Mutational analysis of a nanobody designed against an HNH endonuclease

The target is a bacterial HNH endonuclease: MTRKRISDDVQARVLTRSRRRCCICYGLNRDTSIKQGQIAHIDQDSANAAEDNLVFLCMPCHDKYDSTTRQSKNFTAAEIRHFREELDQALTSAFSQPVAFGDVLSQPRQSSANHYIRIGGGVSSAELTIHTLPNGDVRVVGEALWGTDREYGPNIGTLDFLATPDGGVVRYENHLLGKEKPYRAVLRIVENGLVFEEEGFNGYFGMNVTFGGEYARAT

The starting nanobody, numbered sequentially along its chain, is: EVQVVESGGGLVQPGGSLRLSCAASGFTFGVTARLIAWYRQAPGNQHERVAIITNMGRTFYPDSVKGRFTISRDNAKNTGYLQMNSLKSEDTAVYYCARKVHYLGQDEDYIYWGQGTQVTVSS

Predicted structure:
């Protein structure tokens, strides 16, 4: 196979679309920092310079994914495409914010966060933080546990997504490759809490981990 | 790159106290939805969870340490802590700061350990 040069325009689009964030670091750890890295071929074929086959990864993630000799190469192409899409959506929302030009203003720009804890639980726990962004969108950050009494510790699940609320309703959907039904979540936010409805499979949650239920607003 | 480093272990008499620290590098506690956990392992035993603190500060302990150990976090210093009071000889172990990560398609989560810090409780 002959290596094909990636055109300057394609490189620029990949780099600016990612804003030099690593989609693996974002997908696993919600790491939003700018990275030093390189463009990788998702299908690992250097003759395939199509833009859809390219992704920016930080140097550690790039080296793990691009190496055929490392036993710790453990991401599939489908996972990388999913992580890339998640990052692209987050960056599009973040960089859609209005910009004001002029003198320095005395009022700082503020974002707000509301915290919620699931009512009840036993061996289960779930927490949500909902950040209201300047453009009216929300970032929903969740952490759920199952088996808080287990000697080896609980299984965990996380959520971190952007959404545009509709009348106090926040919706999320995740399609995993090879599954017929998506994971769907609906959060209904009320004055002192929220109701989380969920259905379907989310492979990023550990066994028995759920977010569904009623949540009380925490201070 | 991404790691946790434990410190603060040592030799202490029964009834004494120690404070362990867990310094994170390559990531930031409290910026993402991540729990901090402490585990311990005595020779010949499996790893045992001794404390968990969630992003919002909720804590979970097994009965063996409840009331004696307190987990906390200081996001400004990017550090977690385990305060261990009323130490017993049974608390002798290597203590590890850990984080759990779920990967797609796995039933159980991965546990990422620090290097560990020895705690010895003896007369």
């Amino acid at each position: 196979m002959t290596r094909k040069r990636i055109s300057d325009d394609v490189q620029a689009r990949v780099l600016t679309r990612s804003r030099r964030r690593c989609c693996i670091c974002y997908g696993l750890n919600r790491d939003t920092s700018i990275k030093q890295g390189q463009i990788a071929h998702i299908d690992q074929d250097s003759a395939n310079a199509a833009e859809d086959n390219l992704v920016f990864l930080c140097m550690p993630c790039h080296d793990k994914y691009d190496s055929t000799t490392r036993q710790s190469k453990n991401f599939t192409a489908a996972e990388i495409r999913h992580f890339r899409e998640e990052l692209d959506q987050a960056l599009t929302s973040a960089f859609s914010q209005p910009v004001a030009f002029g003198d320095v203003l005395s009022q700082p720009r503020q974002s707000s966060a509301n915290h919620y804890i699931r009512i009840g639980g036993g061996v289960s726990s779930a927490e949500l933080t909902i950040h209201t962004l300047p453009n009216g969108d929300v970032r929903v950050v969740g952490e759920a546990l199952w088996g808080t009494d287990r000697e080896y510790g609980p299984n965990i699940g996380t959520l971190d997504f952007l959404a545009t609320p509709d009348g106090g309703v926040v919706r999320y959907e995740n399609h995993l490759l090879g599954k017929e039904k998506p994971y769907r979540a609906v959060l209904r936010i009320v004055e002192n809490g929220l109701v989380f409805e969920e259905e379907g499979f989310n492979g990023y949650f550990g066994m028995n981990v759920t977010f569904g239920g009623e949540y009380a607003r925490a201070t | 790159e991404v790691q946790v480093v434990e410190s603060g272990g040592g030799l202490v008499q029964p009834g004494g106290s120690l404070r362990l620290s867990c310094a994170a590098s390559g990531f930031t506690f409290g910026v993402t939805a991540r729990l901090i956990a402490w585990y311990r392992q005595a020779p010949g035993n499996q790893h045992e969870r001794v404390a968990i603190i969630t992003n919002m500060g909720r804590t979970f302990y097994p009965d063996s340490v409840k009331g004696r150990f307190t987990i906390s976090r200081d996001n400004a210093k990017n550090t977690g802590y385990l305060q261990m009071n009323s130490l017993k000889s049974e608390d002798t172990a290597v203590y590890y700061c850990a984080r759990k990560v779920h990967y797609l398609g796995q039933d159980e989560d991965y546990i990422y350990w620090g290097q560990g810090t020895q705690v010895t409780v003896s007369s």

All structures and binding effects described here are computed, and none has been measured.

The first mutation, D109Y in CDR3, is predicted to give weaker binding. The aspartate hydrogen-bonds to the backbone of target I156, whereas the tyrosine lies against and bonds to target P154 and N155. The nanobody shifts, breaking the backbone bond from its D107 to target M207 and the salt bridge from its E108 to target R150, losses that may outweigh the new packing.

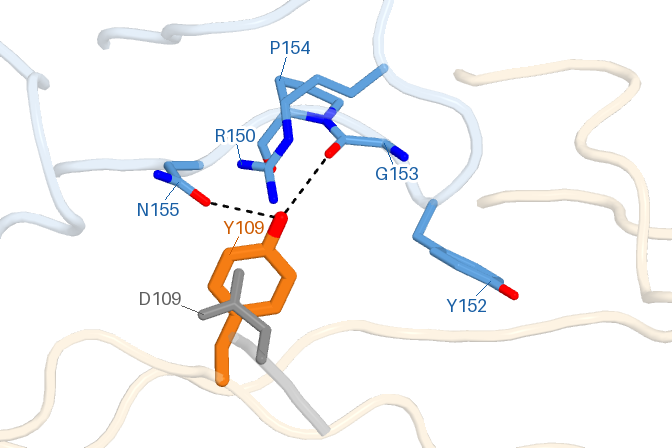
D109Y near target P154 and N155, with the old side chain gray, the new one orange and target residues blue. Dashes in these pictures mark polar contacts in a single prediction; the text goes by what most predictions agree on, which may be fewer bonds.

H102M+L104H is judged a predicted loss against the starting design. Binder H102 bonds to the backbone of target G203 and F205, while methionine, lacking the ring nitrogens, only rests on target I156. Binder H104 keeps little of the leucine's packing against target L176, G203 and Y204. Either mutation could be responsible.

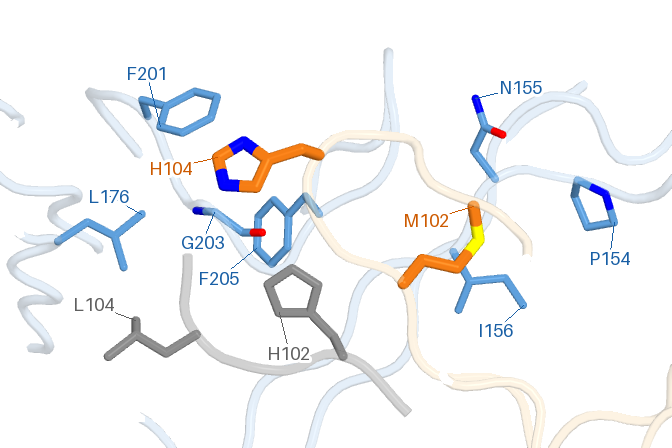
H102M+L104H beside target I156, L176, G203 and F205.

In models of the complex, H102V alone binds less favorably than the starting design. Valine also settles on target I156 and gives up the loop from G203 to G206, and the pose shifts. Both nonpolar replacements thus suggest that histidine helps hold CDR3 against this target loop.

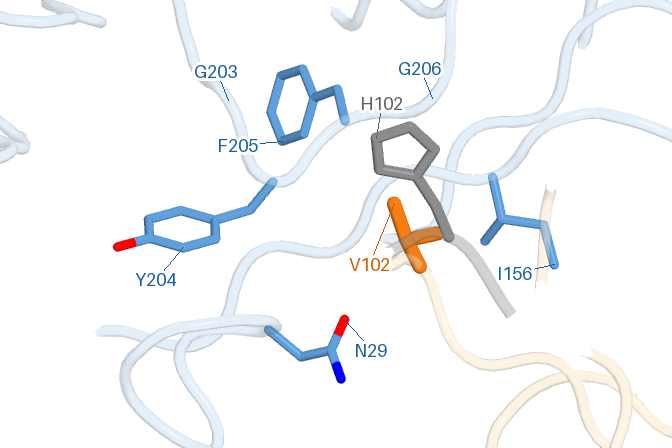
H102V with target I156 and G203 to G206.

With R58Q+I111M, predicted affinity improves. In CDR2, glutamine trades the arginine's contacts with target I117 and S125 for a hydrogen bond to target E127. In CDR3, the longer, flexible methionine packs against target Y152, which isoleucine only grazes. Their contributions cannot be separated, and both are carried forward in the best design so far.

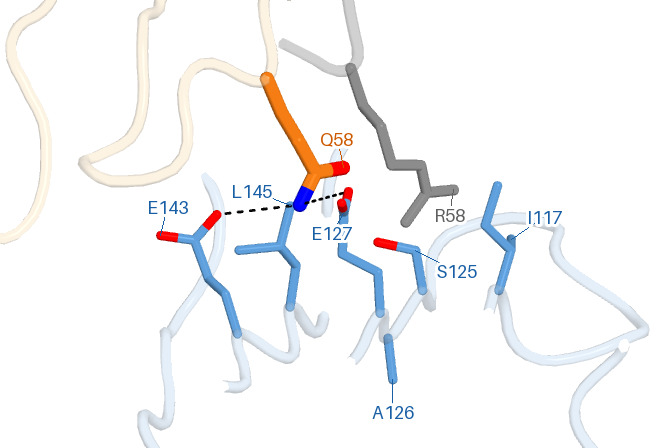
R58Q with target I117, S125 and E127.

The T32W+M56Y+Q58N design shows reduced binding in prediction. Binder residue 32 leaves target L28 and R30 for Y204, binder Y56 adds a bond to target T129, and the shorter N58 bonds to target E143 instead of E127. The accompanying shift removes other bonds, including that from binder N55 to target E143, perhaps offsetting these additions.

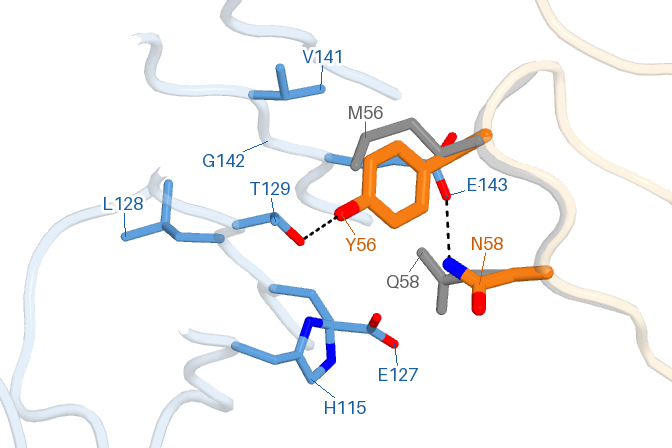
M56Y and Q58N near target E127, T129 and E143.

For M56Y+Q58R, binding is expected to be about equal to that of the best design so far. The tyrosine touches target V141 but loses the methionine's contacts with E127 and G142. The restored arginine forms salt bridges with target E127 and E143, which may compensate. Neither mutation is kept.

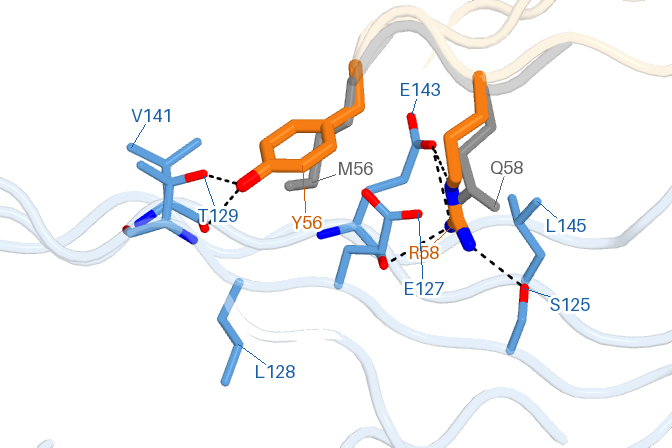
M56Y+Q58R with target S125, E127, V141 and E143.

On its own, M56Y is predicted to make binding much weaker. The methionine lies across target E127, G142 and E143, but the variant cannot be placed reliably, so no new contacts explain the result. Comparison with the preceding design suggests that tolerance of this tyrosine depends on binder residue 58.

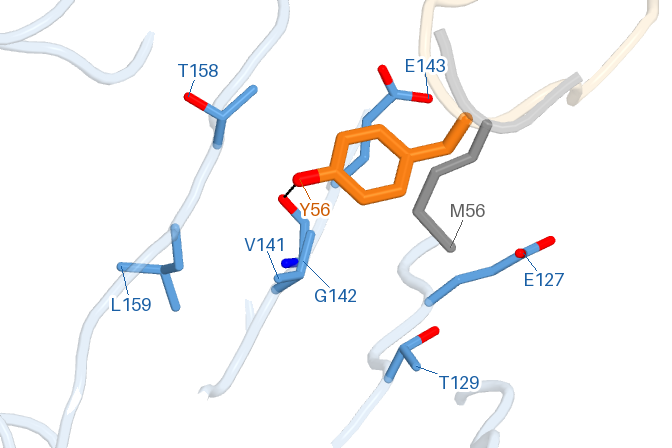
M56Y near target E127, V141, G142 and E143.

M56Y+K100T+D109I counts as a large predicted loss, again without a trustworthy pose. Threonine probably cannot reach the backbone of target Y152, G153 and P154 as the lysine does, and isoleucine lacks the polar side chain of the aspartate, which bonds to target I156. However, M56Y alone could account for the decline.

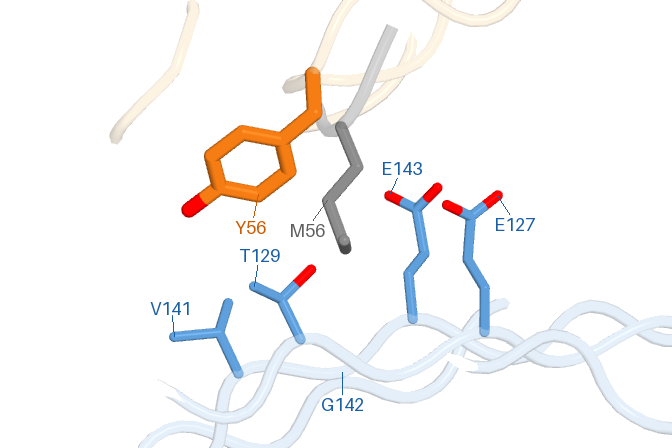
M56Y overlaid on the earlier pose, beside target E127, G142 and E143.

When modelled with the target, N55D+D107T binds less favorably than the best design so far. Binder T107 preserves the backbone pairing with target M207, but D55 loses the asparagine's backbone bond to target E143. Repulsion between the acidic side chains is a plausible cause, though it is not isolated here.

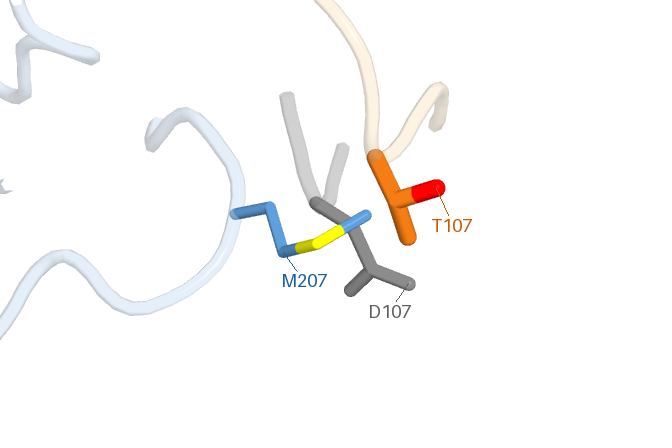
D107T beside target M207.

With Y103W+D107E, predicted affinity falls. The tyrosine bonds to target E79 and packs against H82 and F83, while tryptophan, which has no hydroxyl, moves to target Q36. Binder E107 retains the contacts with target M207, so position 103 appears the likelier cause.

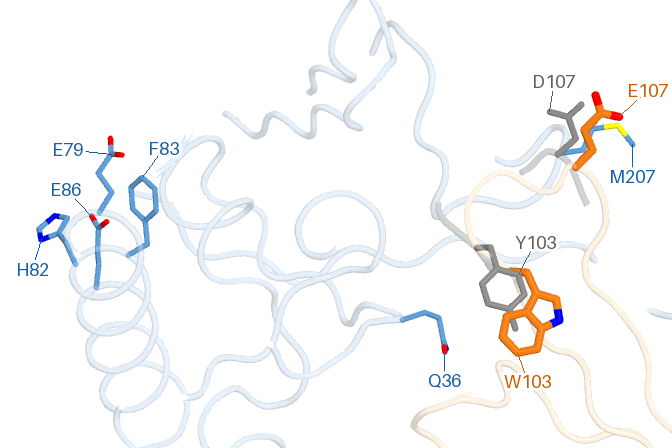
Y103W+D107E with target Q36, E79, H82, F83 and M207.

The G105W+D109F+M111V design shows greatly reduced computed binding. Tryptophan abandons the glycine's backbone pairing with target G203 and reaches target P60 and L177. Phenylalanine rests on target N155 and G206 without the aspartate's bond to I156, and the short valine loses target Y152. CDR3 seems to give up several supports at once.

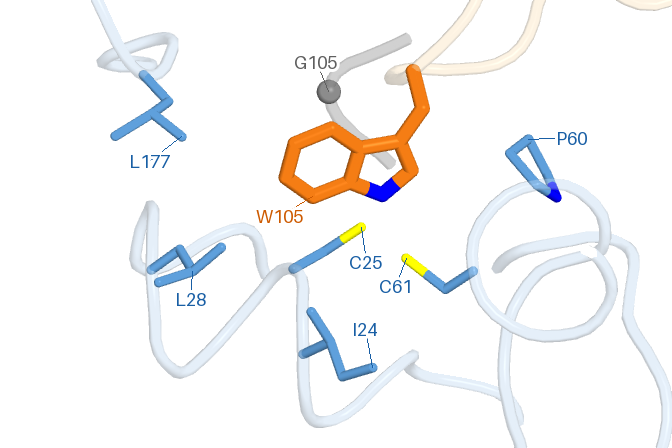
G105W near target P60 and L177.

For G30L+M56Y+D109Y, binding is expected to be stronger than that of the best design so far. Binder L30, like the glycine, makes no lasting contact. In a shifted pose, binder Y56 spreads over target V141 to E143 and T158, while Y109 packs against target N155, I156 and G206, keeping a bond to the I156 backbone and adding one to that of G206. Binder T32 and A33 also gain contacts with target Y204 and I156, respectively. Each tyrosine is unfavorable alone in an earlier design, so their fit probably depends on the surrounding sequence and pose. All three mutations are carried forward.

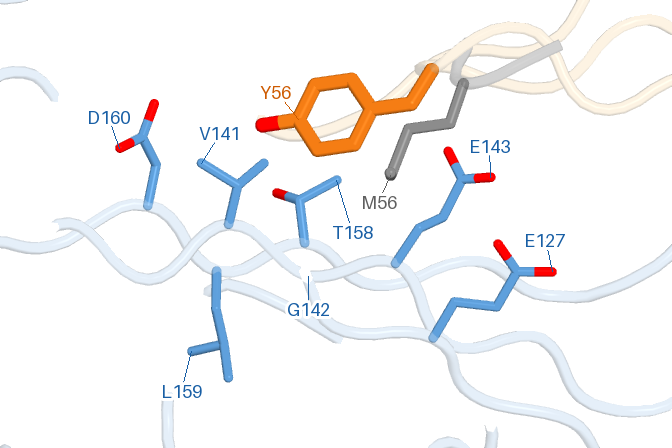
M56Y with target V141, G142, E143 and T158.

The predicted effect of Y56M+F60W+Y109H is much weaker binding. The nanobody adopts a different pose, with its M56 on target H115, I117 and E127, and its H109 on target T158 and Y204. Binder W60 leaves target L145 and extends over Y152 to P154. These contacts apparently do not replace those of the tyrosines and phenylalanine.

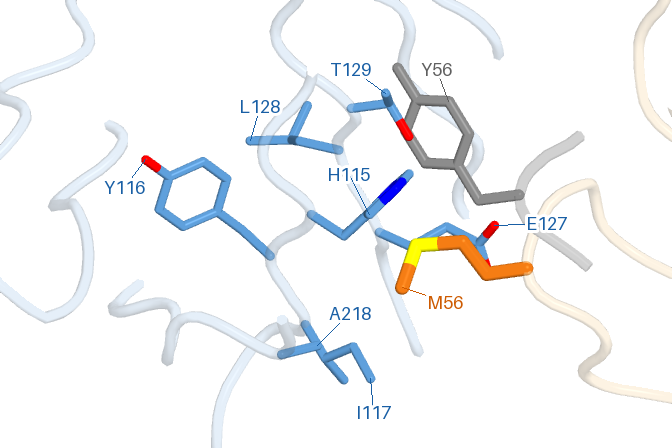
Y56M near target H115, I117 and E127.

Y56M+Q58L+Y109D is judged a large predicted loss. Methionine stays on target V141 to E143 but loses T158 and the bond to E143, and leucine cannot reproduce the glutamine's bond to that same glutamate. Aspartate gives up the ring's packing on target I156 and G206. The shift also brings binder K100 near target R150, where like charges may repel.

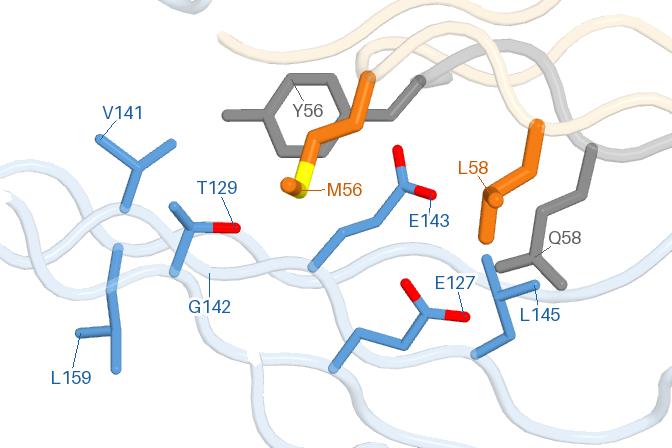
Y56M and Q58L with target E127, V141 and E143.

In the modelled complex, F29G binds more favorably than the best design so far and is kept. This CDR1 phenylalanine touches target A94 and F95, whereas glycine has no stable contact, and binder Y56 and Q58 now pack against target F101. Removing the ring may let CDR2 settle more closely, although the link is indirect.

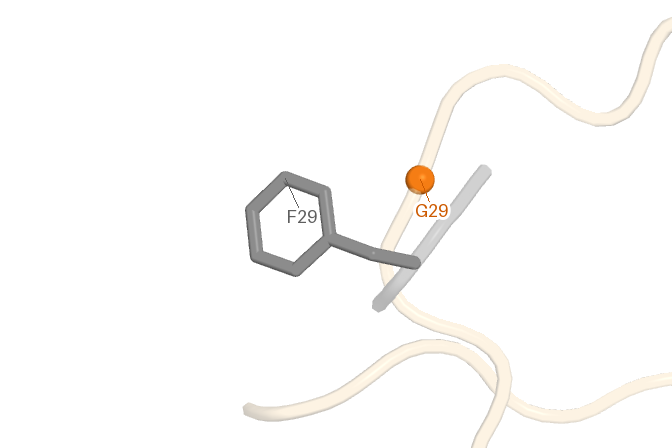
F29G, with no target residue near enough to be drawn.

The best design overall, F29G+G30L+M56Y+R58Q+D109Y+I111M, has a confidently modelled interface and is predicted to bind far better than the starting nanobody: EVQVVESGGGLVQPGGSLRLSCAASGFTGLVTARLIAWYRQAPGNQHERVAIITNYGQTFYPDSVKGRFTISRDNAKNTGYLQMNSLKSEDTAVYYCARKVHYLGQDEYYMYWGQGTQVTVSS

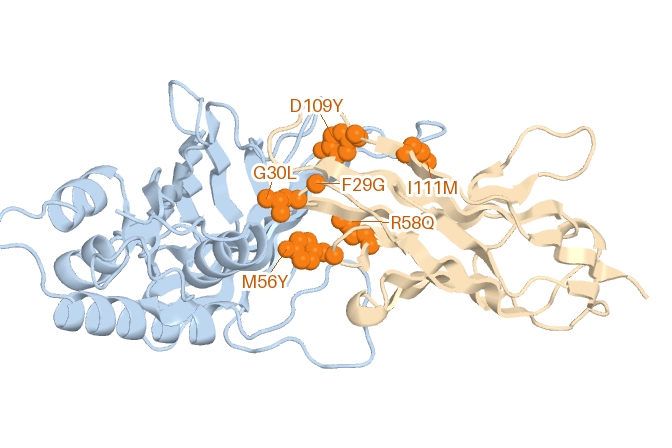
The final complex, with the target pale blue, the binder pale orange and the mutated side chains as orange spheres.

The predictions favor a binder that hydrogen-bonds to the target's exposed backbone and packs beside it. Along the target loop from G203 to M207, they favor retaining binder H102, L104 and G105, with Y103 alongside, while position 107 keeps its backbone pairing with each side chain tried. Along target Y152 to I156, the preferred design offers a long hydrogen-bond donor at K100, a polar aromatic ring at Y109 and a flexible nonpolar side chain at M111. Around target E143, it uses neutral amides at N55 and Q58 with a ring at Y56, and in CDR1 glycine is preferred to phenylalanine at binder position 29.

The predictions disfavor the nonpolar replacements of binder H102 and, less certainly because they are tested only in combination, an acid at 55, leucine at 58 and tryptophan at 32, 60, 103 or 105. The binder's tyrosines at 56 and 109 are favored only together, in designs that also carry L30, and should not be treated as independent gains.